# Antibody substitutions against a bacterial DNA primase

The target is a bacterial-type DNA primase from Roseobacteraceae, possibly a single domain of it: MTLTNLIDLLAEWLPDGRRIGREWVALNPTRADRSPGSFRINMDNCLWADFATDDKGGDAISLFAYLNGLQQGQAARALAQRLGVQA

The starting antibody Fv, with heavy (HC) and light (LC) chains each numbered sequentially: VH: EVQLVESGGGLVQPGGSLRLSCVASGLTFSGHTVSWVRQAPGKGLEWVSAILATGDSTYYSDSVKGRFTISRDSSMNTLYLQMDSLRVEDTAVYFCAREPEIEIPGVVIQGSQFLYWGQGTLVTVSS VL: QSVVTQPPSVSAAPGQKVTISCSGGSFGDEDVTASWYQQLPGTAPKLLIYDNNKRPSGIPDRFSGSKSGTSATLDITGLQTGDEADYYCGTFDDSLNADVFGGGTKLTVL

Predicted starting complex, target first:
């Protein structure tokens, strides 16, 4: 996944988020409350964490799984289909 | 009350090593980007290194890459800078600095923001 | 190695207004923001402006910032002798993957 694709996905998945330097910083949509600055995604490698809940992951698949309540395999298939990979 | 306190500076010969520390109180380093910024005598500010909230990813200016290592100990609320293979050009006051709490929404993206600063520790590299 | 450029010095009398510019091509990108720092003699830098025009708590509104075209500006009105300091602009440069500062502007209050 290229950097351009990652920025586009993050803007789509987390539209209220903002790039601050090397991180995408957003409200975590999986919880009802605001927590300014606690949910972050590294723009270089898609490592992500929510420092309020200690949830974290290491790639776009895990992030997509987390945001959508999916298992890793389900997320991988759904994301691949969405990006048009391996039809 | 917020305070960042650097220590570990001193006089060292070229090729030597120093380890700087920055201890925070009244705020946390965990969950934030924390950075080292230096200022050579009579010169301007120069960013040196940053450690990100996510995965403790580390970044370095080209002038120090391969010689300096940033790290942190979240349990001690402490930032470190290991400086190896020191050169005369590394002579500077070294500040630690942390980003502000990030406001969402309405924040415009791609900027450097250093809100909290220590008072600095002087490193002198000289024969 | 500064990708942003400031004048080396500016001066004005007490009570006057001064404008300090920070020029760089990266500011043409709407997503790139400027910050401004004051450094009084012998002290650590202090953030005056972030996100182009926002003030942290405790910074009086006689300090204001803006960004337009390829320049960011810091305006200081009602100059006081205590404003005599070095002023730095800062931003994040995506191509260098680095935080960058301008070379600094020395403000003298005459």
């Amino acid at each position: 996944m290229t950097l351009t694709n990652l920025i586009d996905l993050l803007a789509e998945w987390l539209p209220d988020g903002r790039r601050i330097g090397r991180e995408w910083v957003a409200l975590n949509p999986t919880r009802a409350d605001r927590s300014p600055g606690s949910f972050r995604i590294n723009m270089d490698n898609c490592l992500w964490a929510d420092f309020a809940t200690d949830d974290k992951g290491g790639d776009a698949i895990s992030l997509f799984a987390y945001l959508n309540g999916l298992q890793q395999g389900q997320a991988a298939r759904a994301l691949a289909q969405r990006l048009g990979v391996q039809a | 009350e917020v305070q960042l306190v650097e220590s570990g500076g001193g006089l060292v010969q070229p090729g030597g090593s120093l380890r700087l520390s920055c201890v925070a109180s009244g705020l946390t380093f965990s969950g934030h980007t924390v950075s080292w910024v230096r200022q050579a005598p009579g010169k301007g500010l120069e960013w040196v290194s940053a450690i990100l909230a996510t995965g403790d990813s580390t970044y370095y200016s080209d002038s120090v890459k391969g010689r300096f290592t940033i790290s942190r100990d979240s349990s001690m609320n402490t930032l470190y800078l290991q400086m190896d293979s020191l050169r005369v050009e590394d002579t500077a006051v070294y500040f630690c600095a942390r980003e502000p709490e990030i406001e969402i929404p309405g924040v415009v993206i791609q900027g450097s923001q250093f809100l909290y600063w220590g008072q600095g520790t002087l490193v002198t590299v000289s024969s | 190695q500064s990708v942003v450029t400031q004048p080396p010095s500016v001066s004005a009398a007490p009570g006057q207004k001064v404008t300090i510019s920070c020029s760089g091509g990266s500011f043409g990108d709407e997503d790139v923001t400027a910050s401004w720092y004051q450094q009084l003699p012998g002290t650590a830098p202090k953030l005056l402006i972030y996100d182009n025009n926002k003030r942290p708590s405790g910074i009086p509104d006689r300090f204001s910032g803006s960004k337009s075209g390829t320049s960011a500006t810091l305006d200081i009105t009602g100059l006081q002798t205590g404003d005599e300091a070095d002023y730095y602009c800062g931003t994040f440069d995506d191509s260098l993957n680095a935080d960058v500062f301008g070379g600094g502007t020395k403000l003298t209050v005459l």

All structures and binding effects described here are computer predictions, not laboratory measurements.

## HC E99K and LC F92V

Suppose we claim that HC E99K with LC F92V binds better than the starting design, our first reference. Agree or disagree? Disagree; predicted binding is far worse.

In the reference, HC Glu99 in CDR-H3 forms a salt bridge with target Arg40, while LC Phe92 in CDR-L3 rests against target Gly21 and Arg22. The candidate cannot be placed reliably. Lysine probably repels the arginine, and valine offers less packing surface.

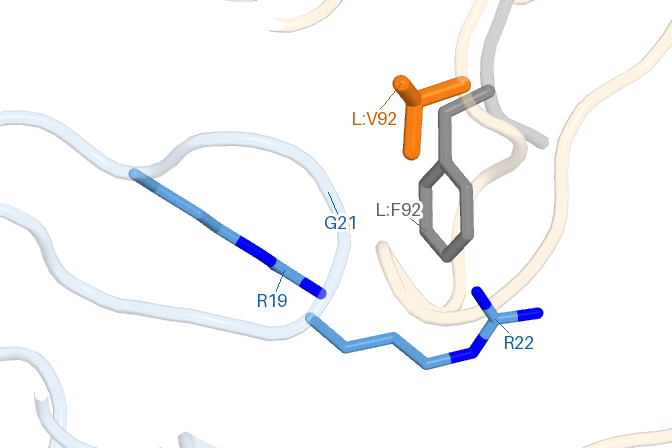
LC F92V laid onto the earlier pose near target Arg19, Gly21 and Arg22, with the old side chain gray, the new one orange and target residues blue. Each close-up shows one of several predicted models, with close polar atoms joined by dashes; the description keeps to bonds found in a majority of the models.

## HC A53Y and S57E

Does the candidate with HC A53Y and S57E outperform the reference? No, it is predicted to underperform.

In CDR-H2, HC Ala53 touches target Phe51 and hydrogen-bonds through its backbone to target Glu23, while HC Ser57 bonds to target Asn42. No dependable pose emerges afterward, so crowding by the larger side chains is only a guess.

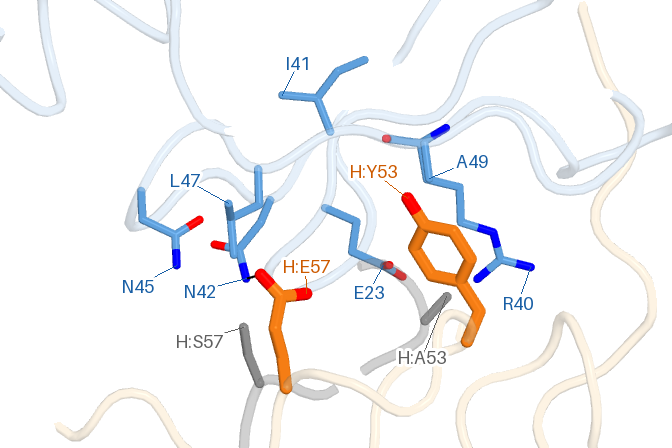
HC A53Y and S57E near target Glu23, Arg40 and Asn42.

## HC S30A and LC D94Q

Would you expect HC S30A with LC D94Q to destabilise the complex? No, predicted stability stays about the same.

HC Ser30 in CDR-H1 only grazes target Phe51, and alanine makes no lasting contact. In CDR-L3, LC Gln94 lies against target Arg19 where aspartate formed a salt bridge. That bridge seems dispensable, though a new hydrogen bond from LC Asn97 to target Asp44 may compensate.

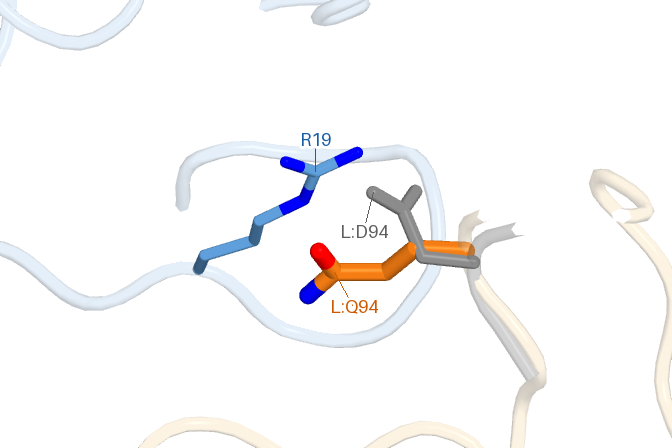
LC D94Q beside target Arg19.

## HC G31H and V107Q

The claim is that HC G31H with V107Q makes a better binder. Do you agree? You should, as predicted binding improves, and this candidate becomes the reference.

HC His31 keeps glycine's backbone hydrogen bond to target Arg40 and adds a ring against target Phe51. In CDR-H3, HC Gln107 loses valine's faint contact with target Arg18. Meanwhile, HC Ile102 gains a backbone bond to target Gly37, and HC Glu103 meets target Pro36. Either substitution could be responsible.

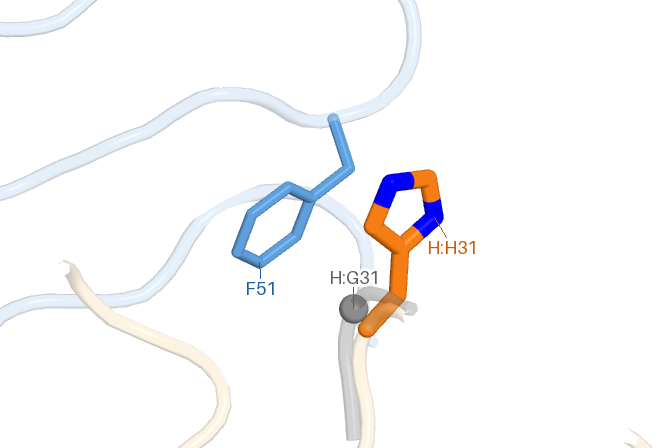
HC G31H beside target Phe51.

## HC E99G and LC D99G

Can HC E99G with LC D99G outperform the reference? No, it falls far behind in predicted binding.

HC Glu99, though close to the like-charged target Glu23, pairs with target Arg40. LC Asp99 in CDR-L3 pairs with target Arg22. Glycines can form neither salt bridge and may loosen both loops, plausibly explaining why no convincing pose appears.

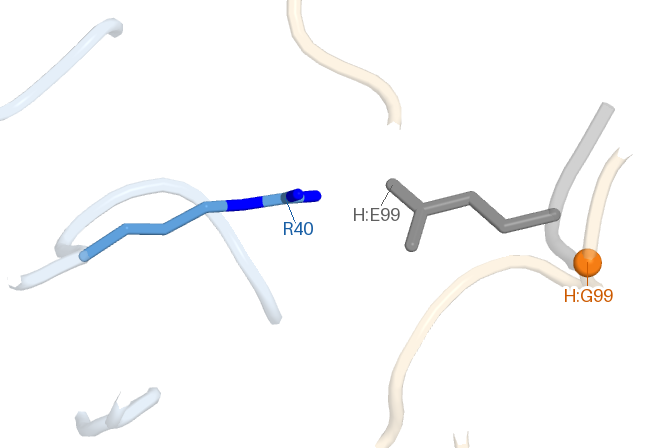
HC E99G beside target Arg40.

## HC T54I and Y59T

Should HC T54I with Y59T destabilise the complex? Yes, the modelled complex is less stable.

In CDR-H2, HC Ile54 loses threonine's side-chain hydrogen bond to target Glu23 but reaches target Leu47, Trp48, Ala49 and Phe51, suitably nonpolar neighbours. HC Thr59 still touches target Arg22 but lacks tyrosine's hydrogen bonds to target Asn42 and Asp44. That loss may outweigh the added packing.

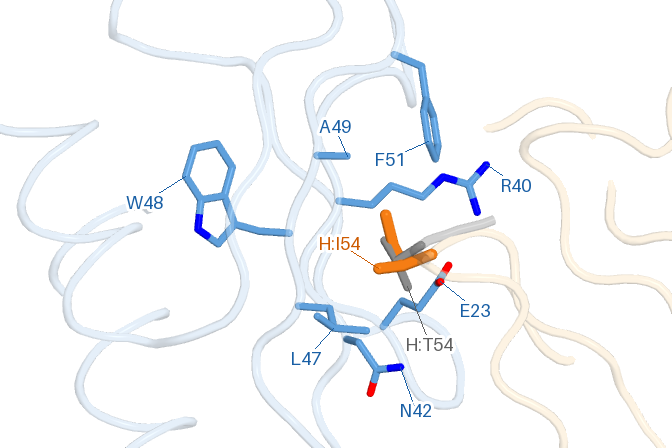
HC T54I among target Glu23, Arg40, Leu47, Trp48 and Phe51.

## HC L52E and T54Q

Someone claims that HC L52E with T54Q beats the reference. Agree or disagree? Disagree; it is predicted to bind worse.

HC Leu52 in CDR-H2 lies against target Arg22 and Glu23. Glutamate there forms a salt bridge with the former but brings like charge near the latter, and LC Asp99 loses its own bridge to that arginine. HC Gln54 trades threonine's side-chain bond to target Glu23 for one to the target Ala49 backbone. The new acid may simply displace an existing partner while adding repulsion.

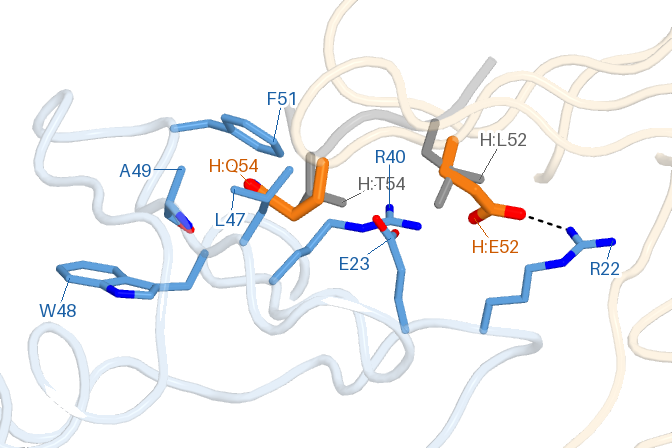
HC L52E and T54Q near target Arg22, Glu23 and Ala49.

## HC Y59W and LC F92Y

Do HC Y59W and LC F92Y together outperform the reference? No, they underperform in the prediction.

HC Trp59 preserves packing against target Arg22 and Asp44 but drops the hydrogen bonds to target Asn42 and Asp44. LC Tyr92 meets target Arg22 as phenylalanine did. Both replacements of HC Tyr59 thus suggest that its hydroxyl matters, though neither is tested alone.

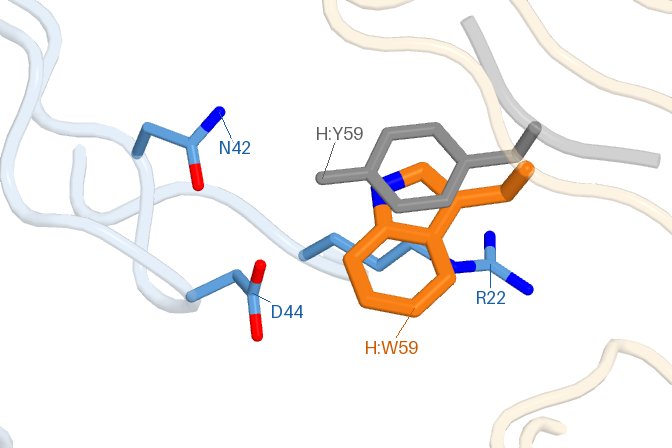
HC Y59W near target Arg22, Asn42 and Asp44.

## HC H31G and Q110T

Will HC H31G with Q110T destabilise the complex? No, computed stability is about unchanged.

HC Gly31 keeps the backbone bond to target Arg40 but loses histidine's contact with target Phe51. In CDR-H3, HC Thr110 gives up glutamine's light touch on target Ile20, and the loop's contacts with target Pro36 and Gly37 disappear. These losses leave the unchanged outcome unexplained, and caution against crediting histidine alone for the earlier gain.

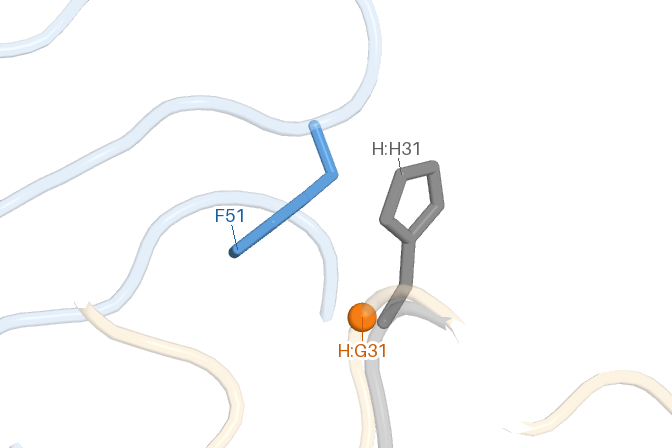
HC H31G beside target Phe51.

## HC H31D and I102R

Consider the claim that HC H31D with I102R improves binding. Do you agree? The prediction disagrees, making it far worse.

HC His31 sits against target Phe51, and HC Ile102 against target Ile20, Val25 and Gly37. Both substitutions bring charge to largely nonpolar surfaces, and the arginine may also repel target Arg40. No trustworthy pose is available to check either idea.

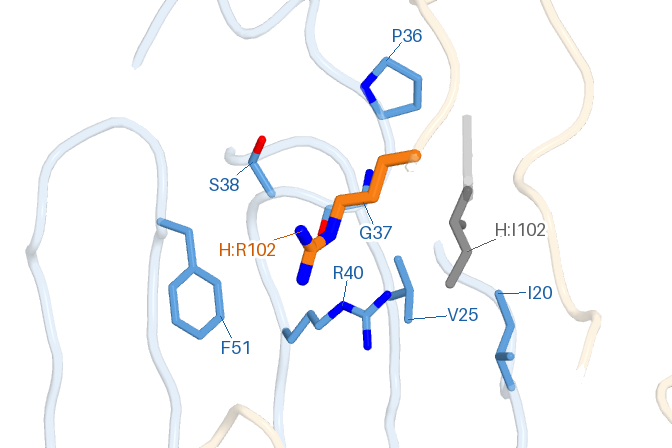
HC I102R near target Ile20, Val25, Gly37 and Arg40.

## HC E99A and Q110N

Does HC E99A with Q110N outperform the reference? No, predicted binding is far poorer.

The candidate has no reliable pose. HC Gln110 only brushes target Ile20, whereas alanine at HC 99 cannot form the salt bridge to target Arg40. Lysine and glycine there also accompany large drops, making loss of the acid the likelier cause.

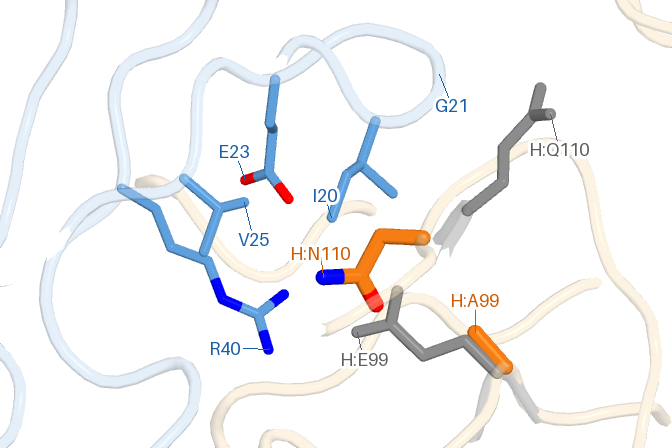
HC E99A and Q110N laid onto the earlier pose near target Ile20, Glu23 and Arg40.

## HC T54V and Q110V

Would you expect HC T54V with Q110V to destabilise the complex? No, it is predicted to be more stable, and this becomes the reference.

HC Val54 swaps threonine's hydroxyl for a methyl, losing the side-chain bond to target Glu23 but keeping the backbone one and reaching target Leu47 and Trp48. HC Val110 skims target Ile20 much as glutamine did. A compact nonpolar group at HC 54 plausibly fits this strand surface, although neither substitution is isolated.

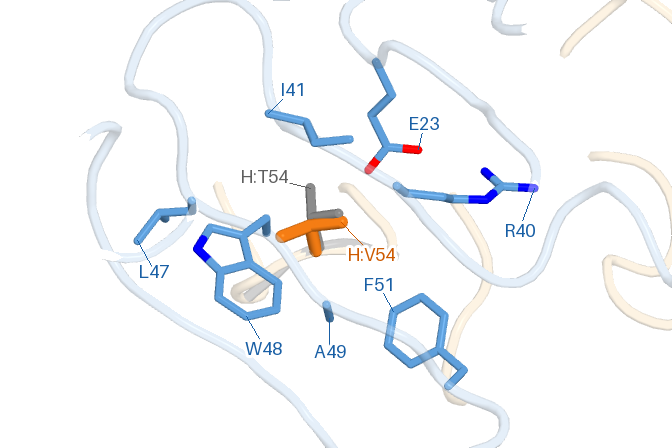
HC T54V among target Glu23, Arg40, Leu47 and Trp48.

## HC S57T and E103G

Now the claim is that HC S57T with E103G binds better. Agree or disagree? Agree; predicted binding improves, and this candidate is the new reference.

HC Thr57 replaces serine's hydrogen bond to target Asn42 with light contacts to target Asn42, Asn45 and Leu47. HC Glu103 scarcely reached target Ser38, but glycine forms a backbone-to-backbone hydrogen bond with target Pro36. Its flexibility may let CDR-H3 settle against that loop.

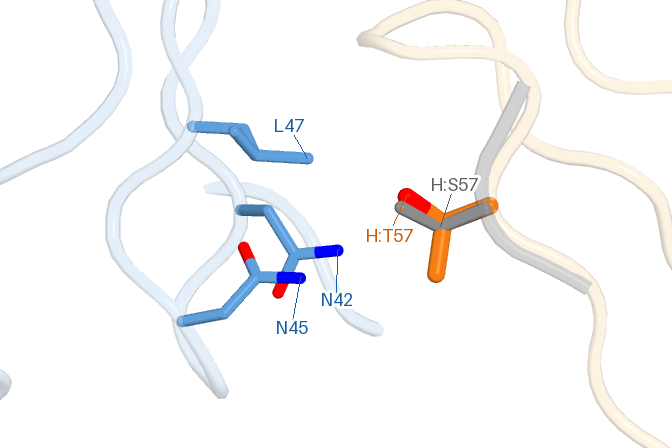
HC S57T near target Asn42, Asn45 and Leu47.

## HC Q107G and I109V

Can HC Q107G with I109V outperform the reference? No, it is expected to bind worse.

In CDR-H3, HC Gln107 grazes target Pro36 and HC Ile109 packs against it. Glycine makes no stable contact, and the shorter valine only brushes target Arg18, Arg19 and Ile20. The backbone bond from HC Gly103 also vanishes, and HC Val54 and Ile102 leave target Phe51, suggesting a wider shift.

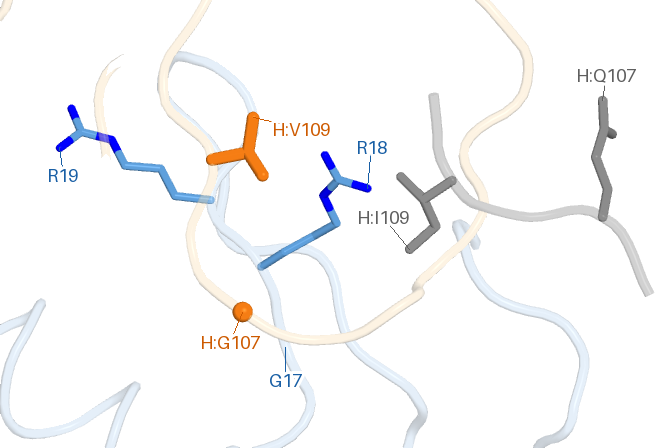
HC Q107G and I109V, with the old binder laid onto the new pose, near target Gly17, Arg18 and Arg19.

## HC H31L and LC D51Q

Should HC H31L with LC D51Q destabilise the complex? Yes, the prediction shows a large loss of stability.

HC Leu31 touches target Phe51, as histidine did. In CDR-L2, LC Asp51 forms a salt bridge with target Arg18, which glutamine reduces to a hydrogen bond and packing. Losing the charge is a plausible cause, but these modest contact changes do not fully explain so large a drop.

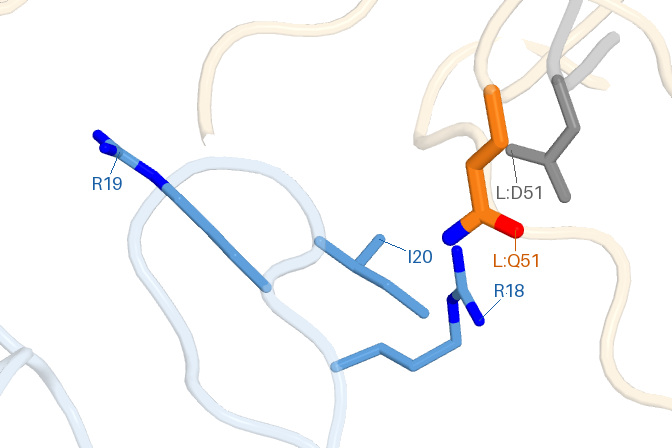
LC D51Q near target Arg18, Arg19 and Ile20.

## The final design

The best design carries HC G31H, T54V, S57T, E103G, V107Q and Q110V: VH: EVQLVESGGGLVQPGGSLRLSCVASGLTFSHHTVSWVRQAPGKGLEWVSAILAVGDTTYYSDSVKGRFTISRDSSMNTLYLQMDSLRVEDTAVYFCAREPEIGIPGQVIVGSQFLYWGQGTLVTVSS VL: QSVVTQPPSVSAAPGQKVTISCSGGSFGDEDVTASWYQQLPGTAPKLLIYDNNKRPSGIPDRFSGSKSGTSATLDITGLQTGDEADYYCGTFDDSLNADVFGGGTKLTVL

Its predicted binding is far better than the starting design's, with moderate confidence in the modelled interface.

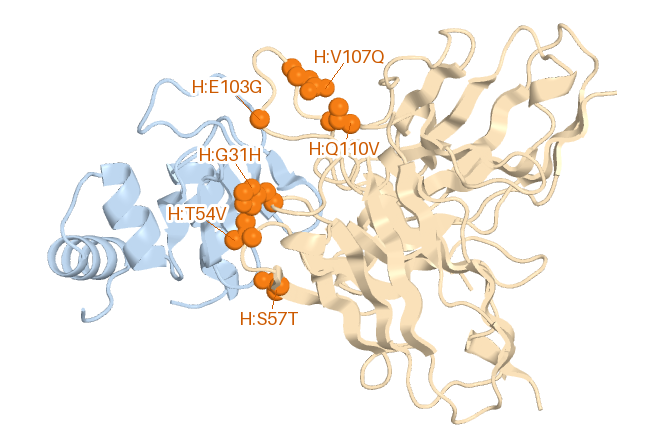
The final complex, with the target pale blue, the binder pale orange and side chains differing from the start as orange spheres.

## What this target wants

Because substitutions come in pairs, each preference is an inference. The predictions favor acids facing the target's arginines: HC Glu99 at Arg40 above all, and probably LC Asp99 at Arg22 and LC Asp51 at Arg18. The bridge from LC Asp94 to target Arg19 appears less important.

They also favor nonpolar packing from HC Leu52 and LC Phe92 around target Arg22, HC Val54 at target Leu47 and Trp48, and HC Ile102 near target Phe51. HC Tyr59 supplies both a ring and a hydroxyl toward target Asn42 and Asp44. At target Pro36, they favor a flexible HC Gly103 alongside a bulky HC Ile109.

The changes to avoid, by these predictions, are removing the key acids, adding charge at HC 52 or 102, replacing HC Tyr59, and introducing large side chains at HC 53 and 57 together.